# Nanobody design against a PaaI family thioesterase

The target is a PaaI family thioesterase from a Rhodocyclaceae bacterium.

Target sequence: MHLIRASMPVIEHGRTEIHVPHWDGVEQQHGFVHGGVVGMIADSAAGYAAMTVVPATASVLTVEYKMNLVAPADGEKLIARGSVLRPGRTLIVTRAEVFAVTDTRETLCALMQQTIMVMHGKAEK

Starting nanobody, numbered sequentially along the chain: QVQLVESGGGLVQAGGSLRLSCAASGSIPRIHAIGWYRQAPGKQRELVAAIKVGSRLEYADSVKGRFTISRDNAKNTVYLQMNSLKPGDTAVYYCNLATFIPSGRYDYWGQGTQVTVSS

Predicted complex (target, then binder):
């Protein structure tokens, strides 16, 4: 997250936001943000959202996801919004949406759904 | 890096009280949970109390109503007020800070402070 200058200004129960400014280090050809960066912040936003709904002793692991890149990541920054769709003791279903932002206009550029496994009793020793 | 330093442990009679403190220093990351675990000899480390994101509190059933966790954000310090102590509360108490990372979570641990309850 630090390498791409990402921040997480919103972290709530079942909901997170990750912000990444558009700068040279995240660009691909033609000035768009790399699809790899889009995927990384989507995955992280959903994973952190899942962390907010599990017990203090648990952690989470992404089991599977599907991502649709639906528009160019073209804007002054990207916002990834993670949300828990279905909480559960063992499996959590999440969604992440990535928006390209210019001024106040947001354009959806990626959508991700994930299955996340809850790892109980995994506090590090 | 984060450093956690516990204090306030000691020997106390059954029915007595102690207050544990955990001072956090260094670059404090975004917190998933901060709180207290304990480990008695021959047993697994278990959660005692935690302050989770959104200031939600979680307590082990064995301490509910007797222990209270609180936080002073200005001092980066977490407290565990332990009342009505029982011999079964005897353990090493560890401060824990769990953080968000891309792989899920990372834990920082203090060195532990001994609490011994006798009569």
């Amino acid at each position: 997250m630090h390498l791409i200058r990402a921040s997480m200004p919103v972290i709530e129960h079942g909901r997170t936001e990750i912000h990444v400014p558009h700068w040279d280090g995240v660009e691909q050809q033609h000035g768009f943000v790399h699809g790899g960066v889009v995927g990384m912040i989507a995955d992280s936003a959903a994973g952190y959202a899942a962390m907010t709904v599990v017990p203090a002793t648990a952690s989470v692991l992404t089991v599977e996801y599907k991502m649709n890149l639906v528009a160019p990541a073209d804007g002054e920054k990207l916002i990834a919004r993670g949300s828990v769709l279905r909480p559960g003791r063992t499996l959590i279903v999440t969604r992440a949406e990535v928006f390209a932002v210019t001024d106040t206009r947001e354009t959806l550029c990626a959508l991700m759904q994930q299955t996340i496994m809850v790892m109980h009793g995994k506090a590090e020793k | 890096q984060v450093q956690l330093v516990e204090s306030g442990g000691g020997l106390v009679q059954a029915g007595g009280s102690l207050r544990l403190s955990c001072a956090a220093s260094g670059s404090i990351p975004r917190i998933h949970a901060i709180g207290w675990y304990r480990q008695a000899p021959g047993k697994q480390r278990e959660l005692v109390a935690a302050i989770k994101v959104g200031s939600r509190l979680e307590y082990a059933d064995s301490v509910k109503g007797r222990f209270t966790i609180s936080r002073d954000n200005a001092k980066n310090t977490v407290y565990l007020q332990m009342n009505s102590l029982k011999p079964g509360d005897t353990a090493v108490y560890y401060c824990n800070l769990a953080t968000f990372i891309p792989s899920g979570r990372y834990d920082y641990w203090g060195q532990g402070t001994q609490v011994t309850v006798s009569s």

All structures and binding effects here are computed predictions, with no experimental measurement behind them.

## Arg56→Ser and Arg105→Leu

In the starting binder, CDR2 Arg56 hydrogen-bonds to target His13. CDR3 Arg105 hydrogen-bonds to the backbone of target Ala56 and Ala58. Introducing serine and leucine at these positions is predicted to lower affinity. The design has no reliable pose, and the mutations' effects cannot be separated.

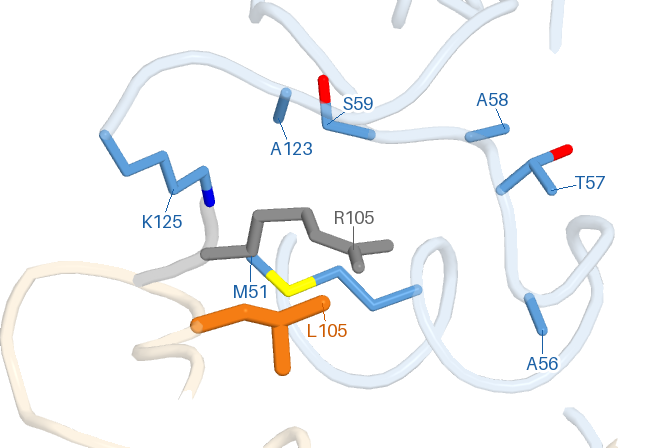
Arg105→Leu near target Ala56, Ala58 and Ser59, with the old side chain gray, the new one orange and target residues blue. Each close-up shows one of several predicted models, with close polar atoms joined by dashes; the discussion ignores those that don't recur across predictions.

## Val53→Leu and Arg105→His

CDR2 Val53 lies against target Ile11 and Thr52, while Arg105 makes its backbone hydrogen bonds. Computationally, the double mutant binds comparably to the parent, which stays. Leu53 touches target Ile11 and Tyr48, and His105 keeps only a contact with target Ser59. A new hydrogen bond from binder Asn96 to target Lys122 may help offset the lost ones.

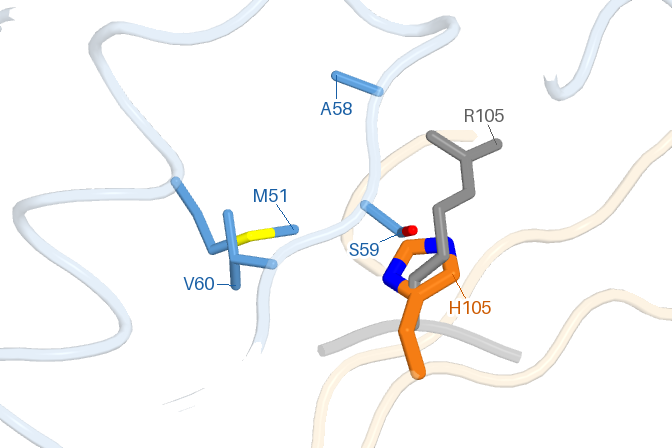
Arg105→His near target Ala58 and Ser59, with the old binder laid onto the new pose.

## Arg56→Gly and Ser103→Asp

Arg56 reaches target His13, whereas CDR3 Ser103 has no lasting contact. The predicted change in binding is an increase, and this design becomes the parent. Gly56 makes no contact, and Asp103 only grazes target Val60 and Leu61. Binder Lys52 and Val53 gain contacts with target Pro55 and Met51, respectively, so CDR2 may settle better without the arginine, though neither mutation is isolated here.

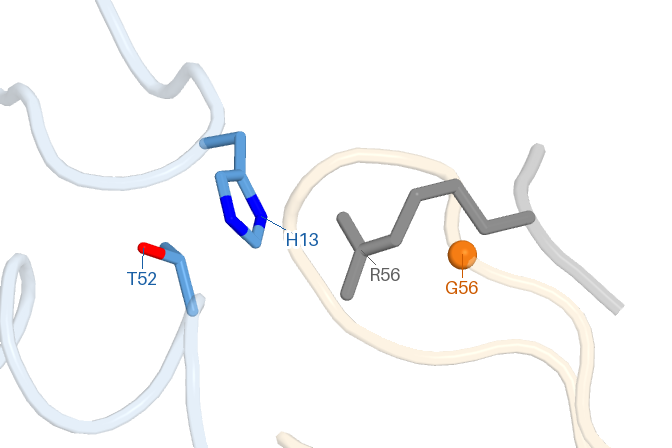
Arg56→Gly near target His13 and Thr52.

## His32→Lys

CDR1 His32 rests on target Met51 and hydrogen-bonds to the backbone of target Ala56 and Ala58. Introducing lysine lowers predicted affinity, so the parent is kept. No dependable pose emerges. A flexible, charged chain probably cannot reproduce the compact ring's combination of packing and hydrogen bonding.

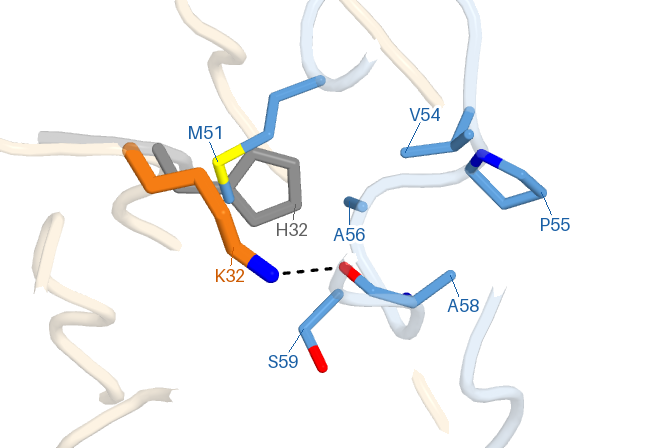
His32→Lys near target Met51, Ala56 and Ala58.

## Asp103→Arg

Binder Asp103 sits at the fringe of target Val60 and Leu61. With arginine there, the binder is computed to bind much like the parent, which is retained. Arg103 brushes the same residues, suggesting that charge matters little at this position.

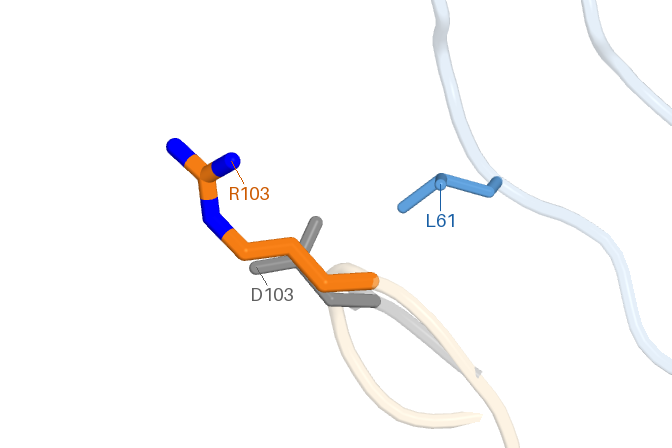
Asp103→Arg beside target Leu61.

## Arg105→Leu

Binder Arg105 now hydrogen-bonds to the backbone of target Ala56, Thr57 and Ala58, and also contacts target Ser59 and Glu124. Leucine brings a large decrease in predicted binding and is dropped. The pose becomes uncertain. Since histidine was tolerated alongside Val53→Leu, the likely problem is a purely nonpolar side chain facing polar backbone groups. This mutation alone could explain the first design's result.

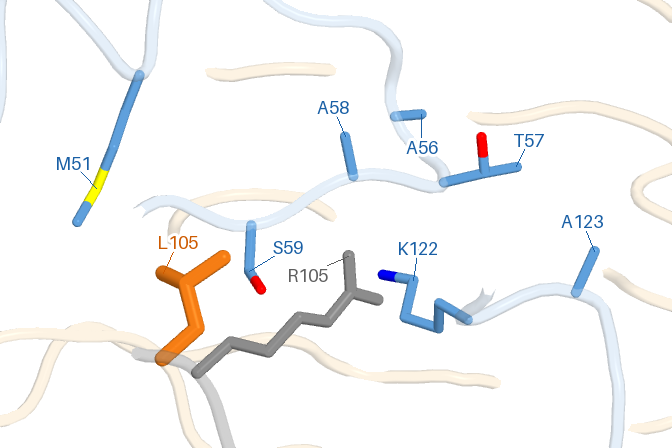
Arg105→Leu near target Ala56, Thr57, Ala58 and Ser59.

## Phe100→Tyr and Asp103→Ser

CDR3 Phe100 covers Gly47, Tyr48 and Met51 on a target helix, and Asp103 skims the target strand at Val60 and Leu61. Introducing both mutations leaves predicted affinity about level, and the parent stands. Tyr100 keeps target Tyr48 and Met51, while Ser103 just reaches target Leu61. The added hydroxyl at 100 seems to offer nothing to this largely hydrophobic patch.

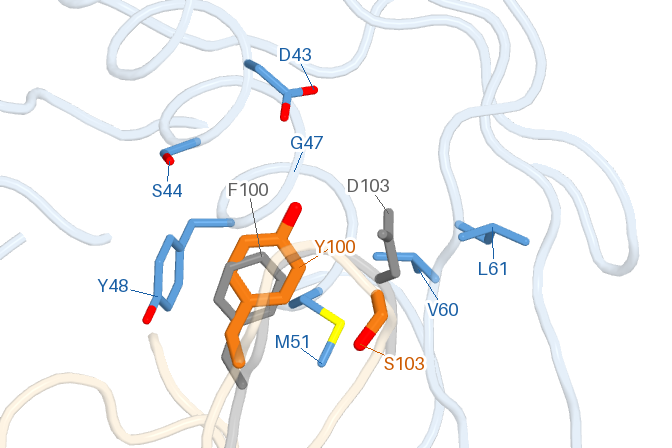
Phe100→Tyr and Asp103→Ser near target Tyr48, Met51 and Leu61.

## Arg30→Gln

CDR1 Arg30 leans on target Met8 and Tyr48. Computationally, the glutamine variant binds comparably to the parent and is not adopted. Gln30 touches the same pair, so the contact apparently does not need a positive charge.

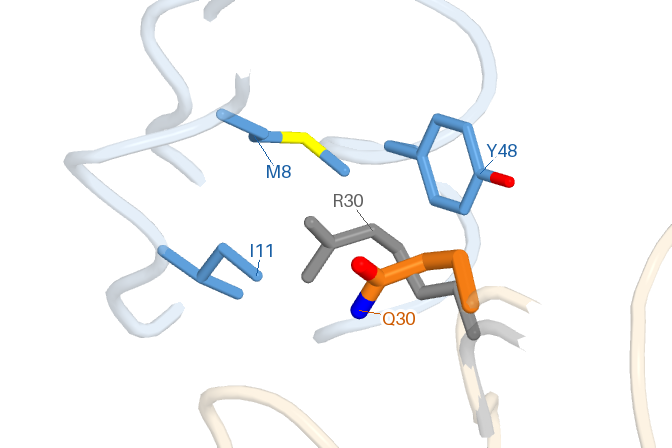
Arg30→Gln near target Met8 and Tyr48.

## Asp107→Tyr

CDR3 Asp107 has only marginal contact with target Glu124. With tyrosine, the predicted change in binding is a decrease, and the parent is kept. The design cannot be placed reliably on the target. So slight an original contact does not explain the loss.

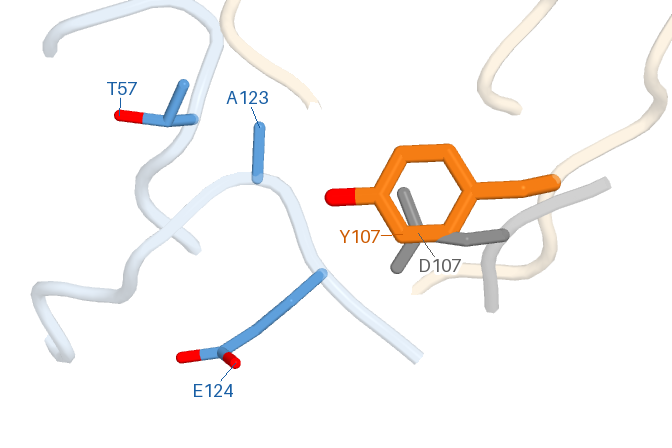
Asp107→Tyr near target Ala123 and Glu124.

## Lys52→His

CDR2 Lys52 hydrogen-bonds to the backbone of target Val54 and lies along target Pro55 and Ala56. Introducing histidine greatly raises predicted affinity, making this the new parent. His52 keeps the hydrogen bond and packs against target Thr52 and Ala56.

The pose shifts, letting binder Ser55 and the Gly54 backbone hydrogen-bond to target His13. Binder His32 trades its bonds to target Ala56 and Ala58 for one to the Met51 backbone. The shorter ring probably seats CDR2 more snugly at the end of the target helix.

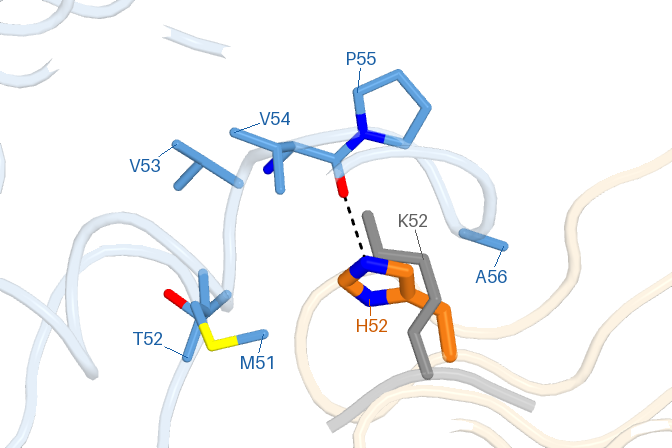
Lys52→His near target Thr52, Val54 and Ala56.

## Glu58→Trp

CDR2 Glu58 packs against target Pro55 and Ala56 and hydrogen-bonds to the latter's backbone. Computationally, the tryptophan variant binds far less favorably than the parent and is discarded. Trp58 finds no stable contact, and binder Ser55 loses its bond to target His13. The bulky ring cannot accept a backbone hydrogen bond as the carboxylate can, which likely contributes.

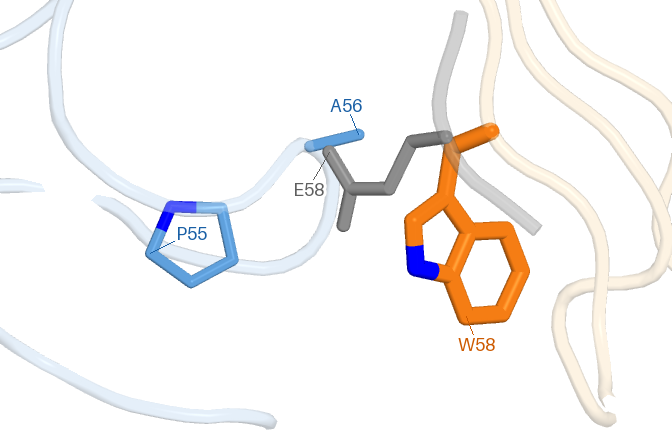
Glu58→Trp near target Pro55 and Ala56.

## Glu58→Asp

Aspartate shortens the same binder side chain at target Pro55 and Ala56 while preserving its charge. Predicted binding decreases sharply, so Glu58 stays. Asp58 retains the hydrogen bond but loses the packing, and binder Gly54 and Ser55 both release target His13. Taken with tryptophan, this suggests that the site needs glutamate's particular reach as well as its carboxylate.

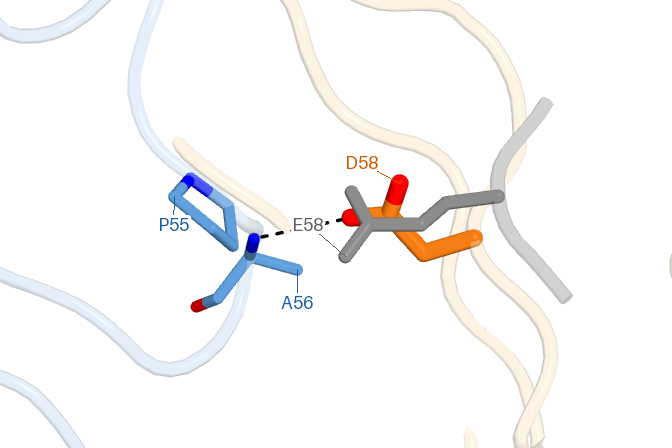
Glu58→Asp near target Pro55 and Ala56.

## Arg30→Lys, Phe100→Leu and Pro102→Arg

Binder Arg30 touches target Met8 and Ile11, and Phe100 spans these plus target Tyr48, Met51 and Thr52. CDR3 Pro102 sits on target Gly47, Tyr48 and Met51. Introducing all three mutations raises predicted affinity, and they carry forward into a new parent.

Lys30 keeps target Met8, and Leu100 keeps target Tyr48 and Met51. Arg102 runs along the helix, forming a salt bridge with target Asp43 and hydrogen bonds to its backbone and to Ser44. That network is a plausible source of the gain, although this design alone cannot assign credit.

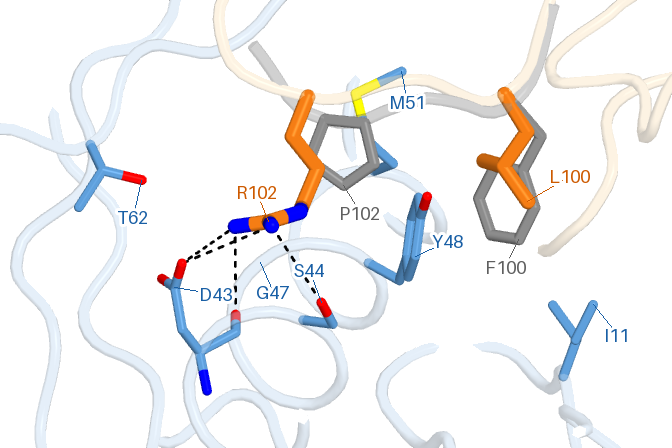
Pro102→Arg and Phe100→Leu near target Asp43, Ser44, Tyr48 and Met51.

## Gly56→Arg

Binder Gly56 has no persistent target contact. Computationally, restoring arginine makes binding less favorable, so glycine remains. Arg56 touches target His13 and hydrogen-bonds to the target Thr52 backbone, but binder Gly54 and Ser55 lose their bonds to His13. The long side chain appears to displace more useful contacts than it adds.

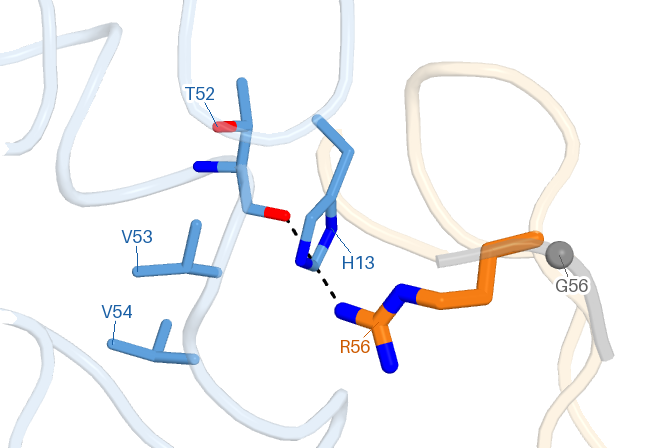
Gly56→Arg near target His13 and Thr52.

## Lys30→Asn and Arg102→Pro

Binder Lys30 contacts target Met8, and Arg102 engages target Asp43 and Ser44. The predicted change for the pair is a large decrease in binding, and neither is kept. The pose shifts, with Asn30 hydrogen-bonding to the target Pro9 backbone and Pro102 moving toward the target's N-terminus. The salt bridge disappears, as do binder His32's bonds to target Met51 and Val54. Either mutation could contribute.

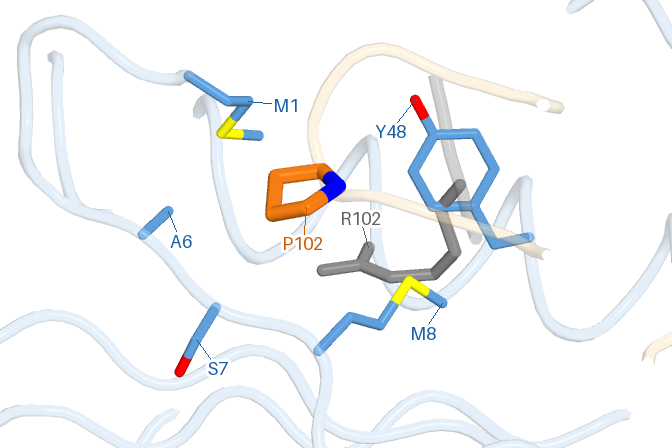
Arg102→Pro near target Met1, Ala6, Ser7, Met8 and Tyr48, with the old binder laid onto the new pose.

## Arg102→Pro

Here proline alone replaces the binder arginine that pairs with target Asp43. Introducing it greatly lowers predicted affinity, and the parent is unchanged. The pose again shifts, Pro102 lands on target Ala6, Ser7 and Met8, and binder His32 loses the same bonds. Arg102 therefore seems to anchor this parent, and its removal is enough to account for the preceding result.

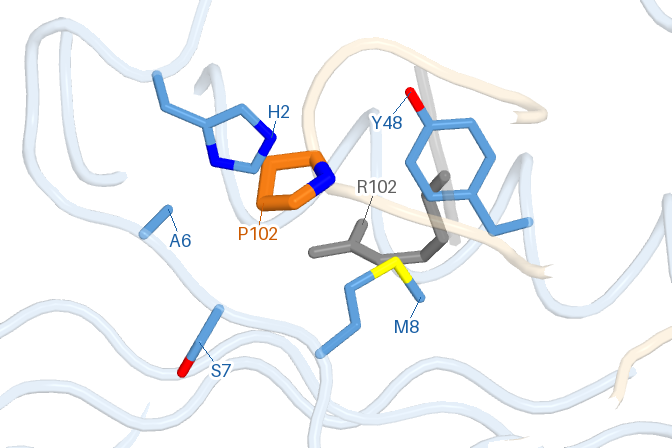
Arg102→Pro near target Ala6, Ser7, Met8 and Tyr48, with the old binder laid onto the new pose.

## Asp107→Asn

Binder Asp107 makes no regular target contact in this parent. Computationally, the asparagine variant binds less favorably and is set aside. Asn107 gains a hydrogen bond to the target Glu124 backbone, while binder His32 and Arg102 lose bonds to target Val54 and Ser44, respectively. Because tyrosine also fared worse, aspartate may help shape CDR3 indirectly.

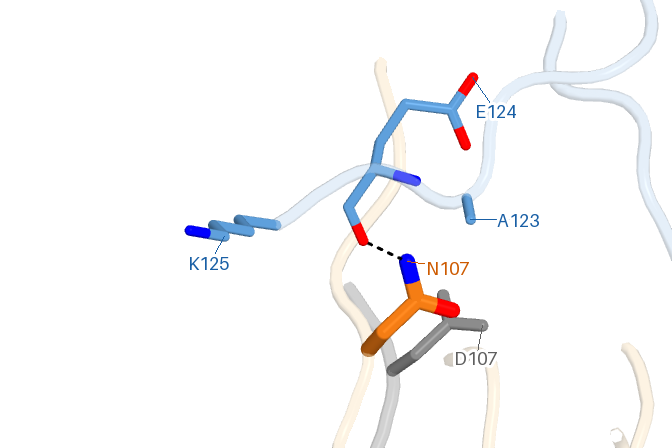
Asp107→Asn near target Ala123, Glu124 and Lys125.

## Gly56→Arg and Ile101→Thr

Binder Gly56 is free of contacts, and CDR3 Ile101 lightly touches target Tyr48 and Met51. Together, the mutations give a large decrease in predicted binding and are not retained. Arg56 hydrogen-bonds to the target Val54 backbone, Thr101 grazes target Met51, and the CDR2 bonds to target His13 vanish again. The drop exceeds that for Gly56→Arg alone, suggesting a further cost from threonine that its sparse contacts do not explain.

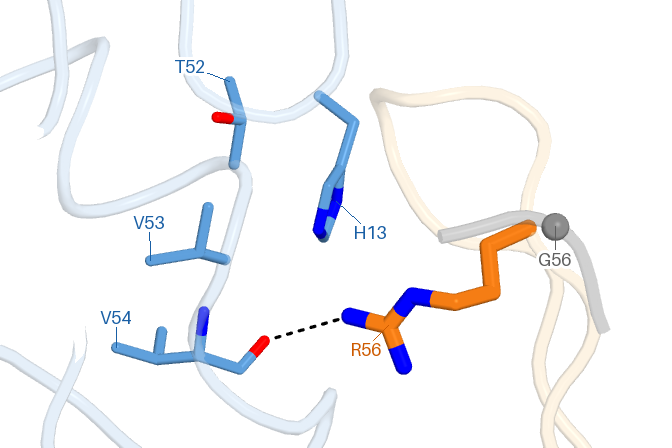
Gly56→Arg near target His13 and Val54.

## Final design

The best design carries Arg30→Lys, Lys52→His, Arg56→Gly, Phe100→Leu, Pro102→Arg and Ser103→Asp. It is predicted to bind far better than the starting nanobody, with a confidently modelled interface.

Final sequence: QVQLVESGGGLVQAGGSLRLSCAASGSIPKIHAIGWYRQAPGKQRELVAAIHVGSGLEYADSVKGRFTISRDNAKNTVYLQMNSLKPGDTAVYYCNLATLIRDGRYDYWGQGTQVTVSS

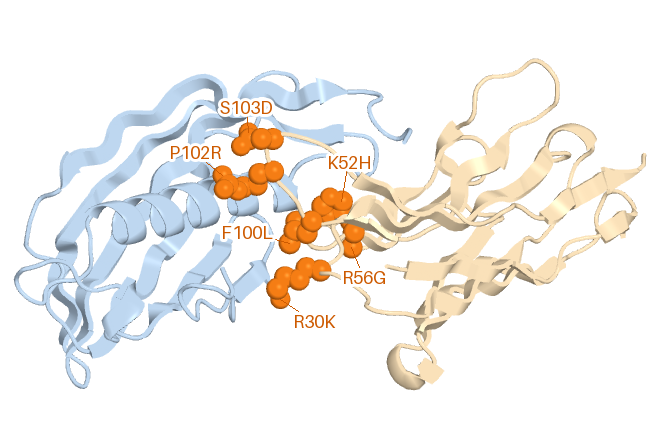
The final complex, with the target pale blue, the binder pale orange and side chains that differ from the start as orange spheres.

## What the target wants from a binder

The predictions favor polar side chains that reach the exposed backbone from target Met51 to Ala58. Histidines at binder positions 32 and 52, glutamate at 58 and arginine at 105 fill this role. On the target helix, they favor arginine at binder 102 to pair with Asp43, and a hydrophobic side chain at binder 100 over Tyr48 and Met51. Glycine at binder 56 appears to leave its neighbors free to hydrogen-bond to target His13.

Binder positions 30 and 103 tolerate some variation, while Asp107 is best retained despite its scant contact. In the binder, the predictions argue against lysine at 32, arginine at 56, tryptophan or aspartate at 58, a return to proline at 102, and leucine at 105.